# A minibinder for nitrogen regulatory protein P-II

The starting design is a helical minibinder of 63 residues that lays helices 1 and 3 against strands and an adjoining loop of its target, nitrogen regulatory protein P-II from Clostridia. All structures and binding effects described here are computed, and none is measured.

Target sequence: MDMNLMLIIVQENDAESLASAFKRSQIQATRIDAKGLVSSRKLNVFLVGTERTDEVLQLVSSNCKERAMEIEDQEYNGHMFVDVQKTIVIGGATIFILGEARLMKVKGGCCGD

Starting design: SPERKEIAELYRELMKGLAKLIKGIDKERALETIREAAKRLAKFSEEDKEHADIFLQLAEKYS

Co-folded model of the target and the binder:
């Protein structure tokens, strides 16, 4: 039985939700932590070998949407670090599927369509 | 665009190499393929560089 390999890159914030969704749908996935990222964000990688490619895409889309979040951070003003309030975009996923030359991005909110 | 075709081909090579590593097929050649493709991919965008680093981390884990 042939399976497609999918590599799914998500932010750590969404990793537990996605892992739980895979478990509930009985989709086997290997979860791998990634570190030291150019984006300075913690990422999780899921490796999924499956015939259920469309279902996996739907689960990722449902669990890893981009969304705005407010945080407190520090910025260097040339003399000292000061506290600032920032709005950042979190979530989203990058999906690679072996055997197809395509890259999928999960962006934007879902329920407003 | 020729640049988009090159980038897509590099991602395809990375995925093929990773699949071989996971299956344990021709691991030394697969690792070399991943390293070369990742090096080339890292020269495009910051996002491509981030992805290249992720593929290298995965290759290390499965080598």
């Amino acid at each position: 039985m042939d399976m497609n390999l999918m590599l799914i890159i998500v932010q750590e914030n969404d990793a537990e939700s996605l892992a739980s969704a895979f478990k509930r749908s009985q989709i086997q996935a290997t979860r791998i932590d990634a570190k030291g990222l150019v984006s300075s964000r913690k990422l999780n990688v899921f490796l999924v070998g499956t015939e259920r490619t469309d279902e996996v895409l739907q689960l990722v889309s449902s669990n890893c949407k981009e969304r705005a979040m407010e945080i407190e951070d520090q910025e260097y003003n040339g003399h000292m670090f000061v506290d600032v309030q920032k709005t950042i975009v979190i979530g989203g996923a990058t999906i690679f599927i072996l055997g197809e030359a395509r890259l999928m991005k999960v962006k934007g909110g879902c329920c407003g369509d | 665009s020729p640049e988009r075709k090159e980038i897509a081909e590099l991602y395809r090579e990375l995925m093929k190499g990773l699949a071989k590593l996971i299956k344990g097929i021709d691991k030394e050649r697969a690792l070399e393929t991943i390293r070369e493709a990742a090096k080339r991919l890292a020269k495009f965008s910051e996002e491509d560089k981030e992805h290249a680093d992720i593929f290298l981390q995965l290759a290390e884990k499965y080598s």

From helix 1, binder Y11 meets target F96, and binder M15 lies among target L5, L7, F96 and L98. From helix 3, binder I54, F55, L58 and Y62 cover hydrophobic strand residues, while binder E50 hydrogen-bonds to target S39 in the loop. Each trial is compared with the parent sequence, the best design up to that point.

## Along helix 3

What is the predicted effect of E46D+Y62F on complex formation? It is favoured, and this variant becomes the parent sequence. Binder F62 keeps the tyrosine's contacts with target I32 and L47, so the hydroxyl seems dispensable. Binder D46 sits more snugly against target V38, and binder E50 gains hydrogen bonds to the backbone of target V38 and S39. A better-held loop may explain the gain, though neither replacement is tested alone.

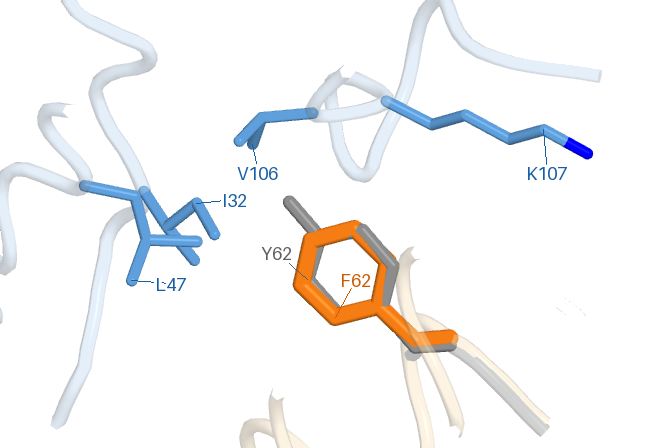
Y62F near target I32 and L47, with the old side chain in gray, the new one in orange and target residues in blue. In every panel, a dashed line is a polar contact in that particular model; the description keeps to bonds found in a majority of the models.

Consider K16Q+H51R: does it raise, lower or preserve predicted binding? It lowers it. Binder Q16 moves closer to target L98, but where the histidine ring rested on target F96, binder R51 only grazes T94 and F96. The binder repositions, and its E50 loses the bond to the backbone of target V38. A flexible, charged chain may suit this aromatic surface less well than a ring.

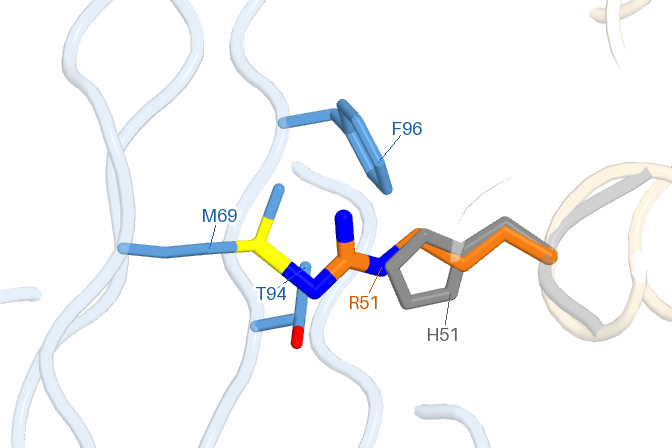
H51R beside target M69, T94 and F96.

If the binder carried K16F+D53I+F62D, would its predicted binding get stronger? No, it would weaken sharply. Binder F16 and I53 contact target L98 and L37 respectively, but D62 lets go of target I32 and L47. The binder moves, and its D46 and K49 leave target V38. Trading a ring for a short carboxylate beside hydrophobic residues is a plausible cause, although the other replacements may contribute.

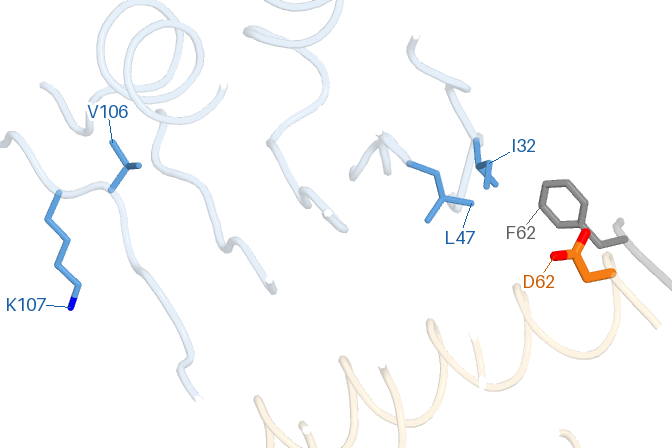
F62D near target I32 and L47.

## Around target I9 and A34

Which direction does predicted binding move with R4E+D48H+I54V? Upward, and all three replacements enter the parent sequence. Binder positions 4 and 48 make no lasting target contact before or after. Binder V54 still meets target I9, with the binder seated differently. The smaller side chain may ease the fit, but the contacts do not explain the gain.

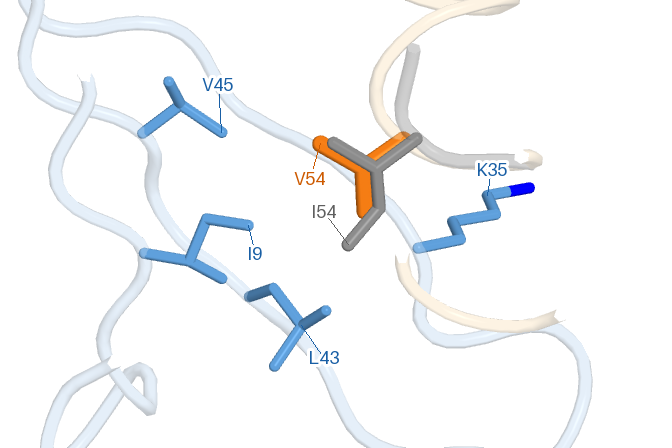
I54V among target I9, K35, L43 and V45.

How is K16F+V54L expected to affect complex formation? It is strongly disfavoured. Binder L54 reaches target V45 as well as I9, while binder L58 loses V45, as though one leucine displaces the other. Binder F16 keeps the lysine's contact with target L98. K16F has now appeared in two large losses, so position 54 cannot take the blame alone.

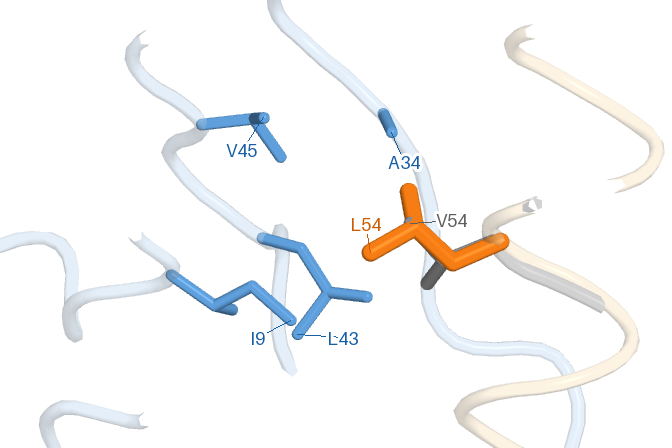
V54L beside target I9, A34, L43 and V45.

Does Y11H+Q57Y raise, lower or preserve modelled binding? It lowers it. Binder H11 stays on target F96. Binder Y57 keeps target A34 and adds L37, but its hydrogen bond goes to the backbone of target D33 instead of K35. The binder reorients, and its D46 and K49 come off target V38. The bulky ring may disturb how helix 3 meets the loop.

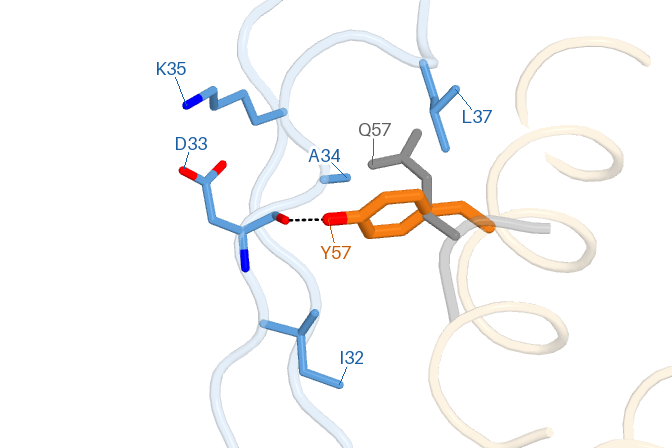
Q57Y near target D33, A34, K35 and L37.

## The central strands and the loop

Would F55I+L58Q strengthen predicted binding? No, it would weaken it greatly, and the complex can no longer be modelled reliably. In the parent sequence, binder F55 covers target L7 and F96, and binder L58 covers target L7, I32 and V45. Removing a ring and introducing a polar amide together probably undermines this hydrophobic centre.

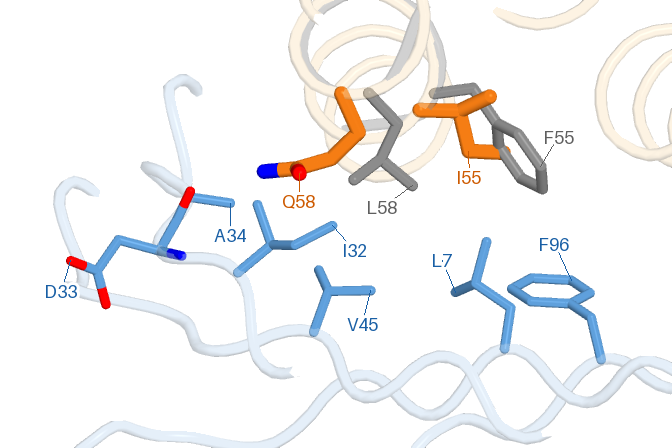
L58Q and F55I laid onto the earlier design's pose, near target L7, I32, V45 and F96.

Which way does predicted binding go with K23H+L58A? Downward. Binder position 23 stays clear of the target with either residue. Binder A58 only brushes target L7 and I32 and no longer reaches V45, and as the binder resettles, its F62 loses target I32. Alanine seems too small to fill the space against the strands.

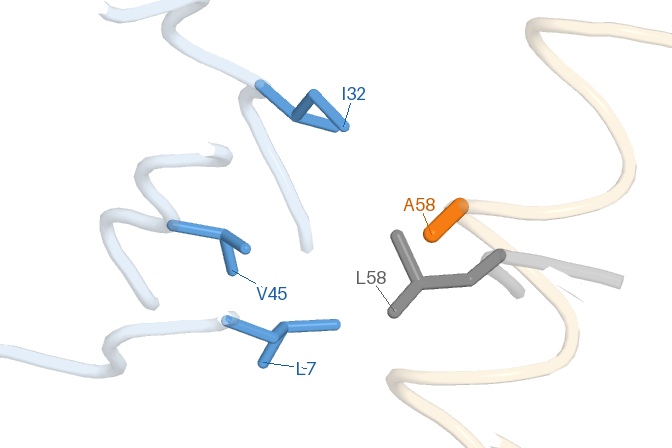
L58A facing target L7, I32 and V45.

What outcome is predicted for complex formation with K23R+E50R+F62G? It is heavily disfavoured, with no dependable placement of the binder. In the parent sequence, binder K23 makes no stable contact, but E50 hydrogen-bonds to the target loop at V38 and S39, and F62 covers target I32 and L47. Arginine cannot accept hydrogen bonds as a carboxylate does, and glycine has no side chain to bury, so either could be responsible.

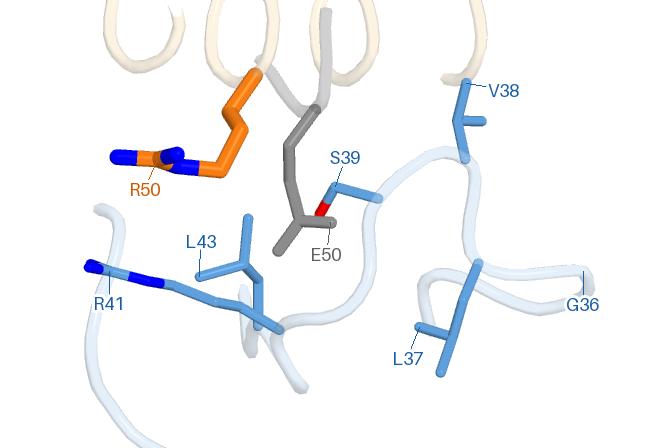
E50R beside target G36, L37, V38 and S39.

Take D53S+L58V: does predicted binding rise, fall or hold? It rises, and both replacements join the parent sequence. Binder V58 contacts target V45 and L47, where leucine met L7, I32 and V45. The binder adjusts its position, its S53 stays on target L37, and its K49 now reaches L37 too. Valine may allow a closer seat while supplying bulk that alanine lacks, though losing the charge at 53 could also help.

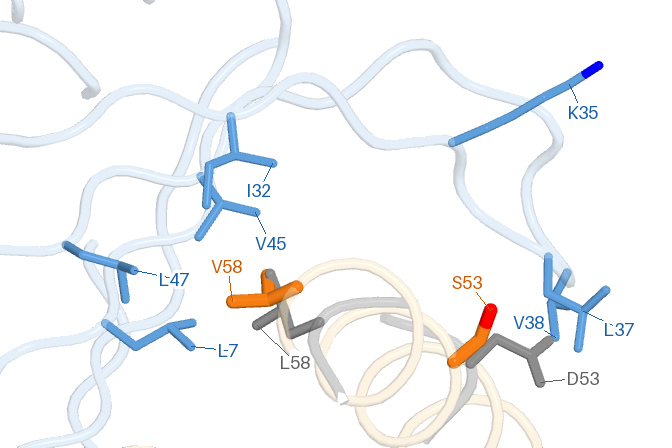
L58V and D53S, with target L37, V45 and L47 among the residues drawn.

## Around target F96

If the binder carried H51F+K61R, would it be expected to bind more strongly? No, binding would stay about the same, so the parent sequence stands. Binder F51 keeps target T94 and F96 and adds I9, while binder R61 meets target I32 as lysine did. Position 51 appears to accept either ring, and the extra contact brings no evident benefit.

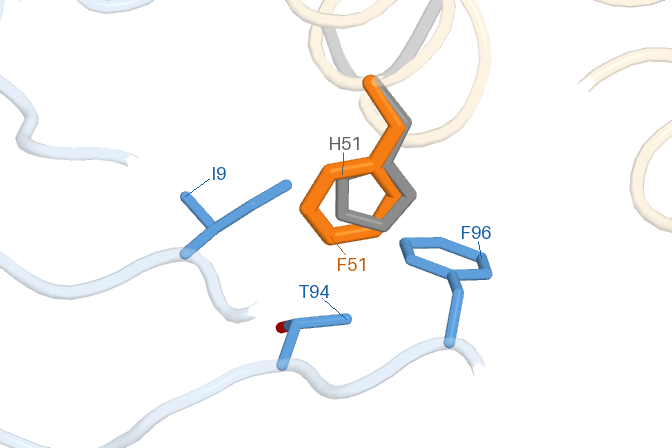
H51F beside target I9, T94 and F96.

In which direction does K16Q+F55T move predicted binding? Steeply downward. Binder T55 abandons target L7 and F96, and Q16 loses a slight contact with target L98. Helix 1 picks up contacts elsewhere, but binder M15 loses target L5, L7 and I97. The phenylalanine probably both covers the strands and supports its neighbour, which a small polar residue cannot do.

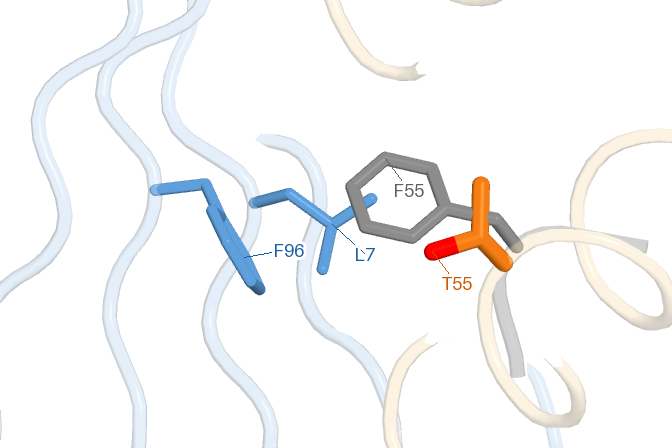
F55T facing target L7 and F96.

What should E13L+M15R do to complex formation? The prediction is that it is disfavoured. Binder position 13 stays off the target. Binder R15 keeps target F96 and L98, reaches A101 and hydrogen-bonds to the backbone of E100, but gives up L5, M6, L7 and I97. The charged tip apparently turns away from the hydrophobic patch that methionine fills, and the new bond does not seem to compensate.

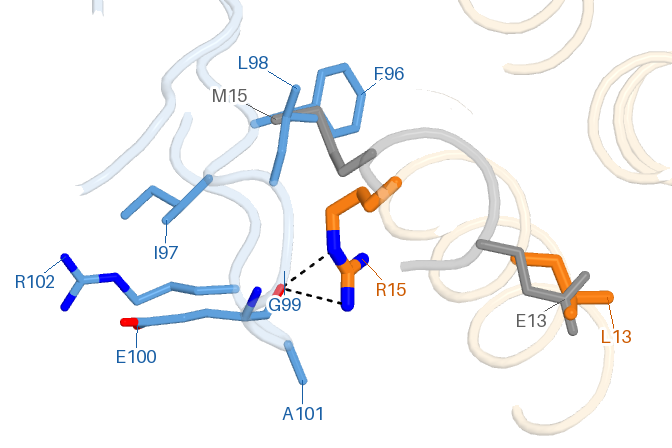
M15R and E13L, with target F96, L98, E100 and A101 among the residues drawn.

Is predicted binding raised, lowered or preserved by Y11F+Q57W? It is lowered considerably. Binder F11 remains on target F96. Binder W57 behaves like the earlier tyrosine, lying against target A34 and L37 and bonding to the backbone of D33 instead of K35. Binder D46 and K49 lose target V38 and L37 respectively, again suggesting that a large ring at 57 loosens the hold on the loop.

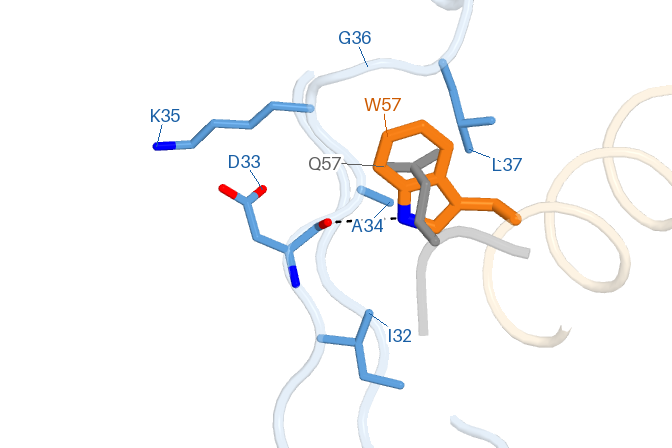
Q57W near target D33, A34, K35 and L37.

## The loop and the patch at target L47

Would a binder with E47L+E50H+Q57F have stronger predicted binding? No, much weaker. Binder L47 cannot keep the salt bridge to target K105. Binder H50 loses the hydrogen bonds to the target loop and only skims target L43. Binder F57 touches target I32, A34 and L37 but has no group to bond with the K35 backbone. The binder moves and releases target V38, and these polar losses cannot be weighed separately.

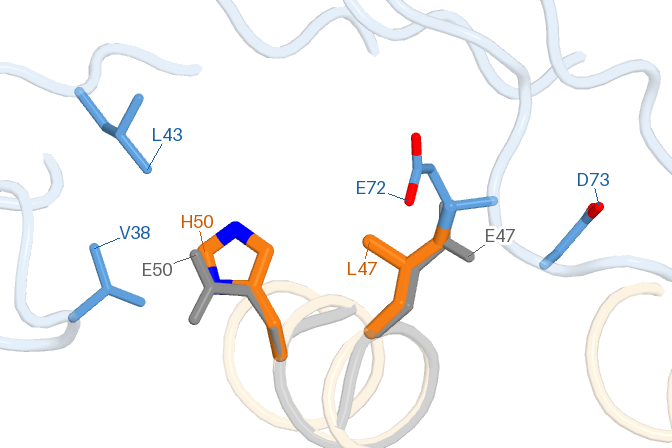
E50H and E47L, with target V38, L43, E72 and D73.

Where does predicted binding go with D46E+S53N+V54I? It stays essentially flat, and the parent sequence is kept. Binder E46 touches target V38 more lightly, N53 stays on target L37, and I54 adds target L43 to its contact with I9. Isoleucine and valine both branch near the backbone, which may be why both seem acceptable at 54.

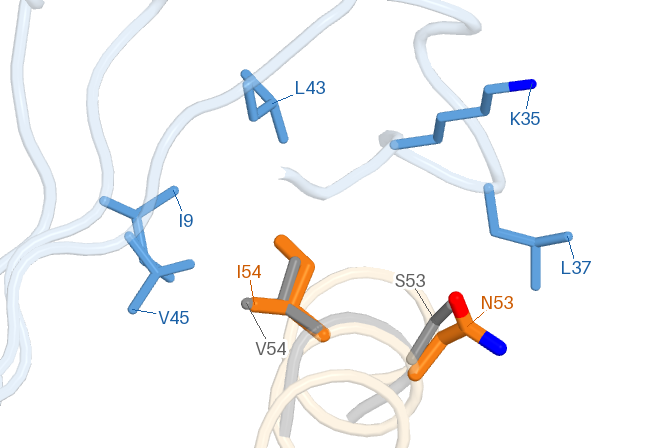
V54I and S53N near target I9, L37, L43 and V45.

What is the predicted outcome of I22M+D46E for complex formation? It is about unaffected, and neither replacement is carried forward. The longer binder M22 reaches target L47 as well as L5, while binder E46 again sits loosely against target V38. Both positions seem tolerant of conservative changes, unless small effects cancel.

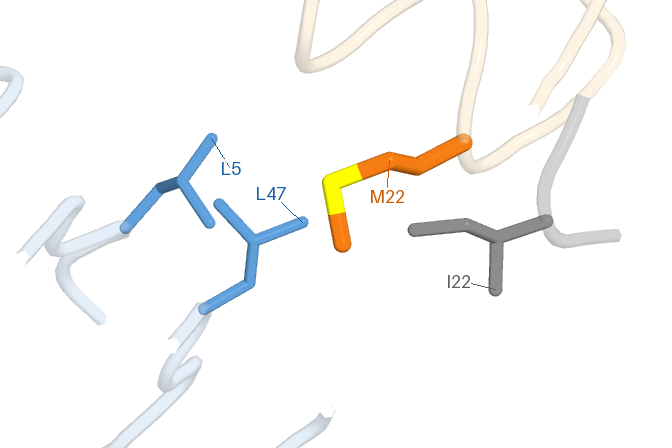
I22M beside target L5 and L47.

Consider L18Y+V58T: does it raise, lower or preserve predicted binding? It lowers it by a wide margin. Binder Y18 presses against target L7 and L47, which leucine only grazed. Binder T58 keeps target V45 but exchanges L47 for I32, and binder M15 loses target I97. Both replacements bring a hydroxyl to a hydrophobic surface, and the tyrosine may also crowd it.

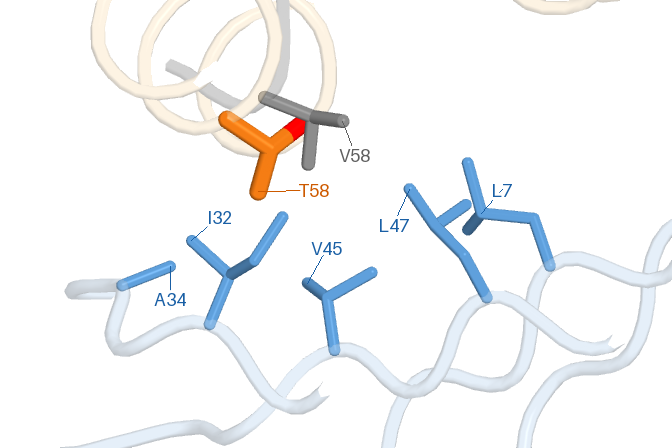
V58T among target L7, I32, V45 and L47.

## The whole interface

The best design carries R4E+E46D+D48H+D53S+I54V+L58V+Y62F. It is predicted to bind far better than the starting design, and its interface is modelled with confidence.

Final design: SPEEKEIAELYRELMKGLAKLIKGIDKERALETIREAAKRLAKFSDEHKEHASVFLQVAEKFS

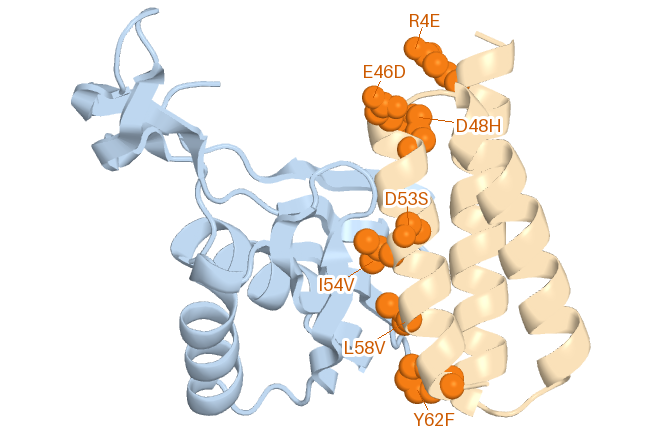
The final complex, with the target in pale blue, the binder in pale orange and side chains that differ from the start as orange spheres.

What does this target want from a binder? Every trial combines replacements, so these preferences are inferences. On the strands, the predictions favour hydrophobic side chains of well-matched size: methionine at binder position 15 across target L5, L7, F96 and L98, phenylalanine at 55 over target L7 and F96, and phenylalanine at 62 against target I32 and L47. They also favour valine at binder position 58, valine or isoleucine at 54 beside target I9, and a histidine or phenylalanine ring at 51.

Around this centre, the predictions favour keeping the polar contacts: binder E50 with target V38 and S39, binder Q57 with the backbone of target K35, and binder E47 with target K105.

They argue against polar or charged residues at binder positions 15, 55 and 58, alanine at 58, aspartate or glycine at 62, and aromatic rings at 57. Leucine at 54, phenylalanine at 16 and tyrosine at 18 are also suspect. A larger side chain that touches more of the target is often no improvement in these models, especially when its neighbours lose their own contacts.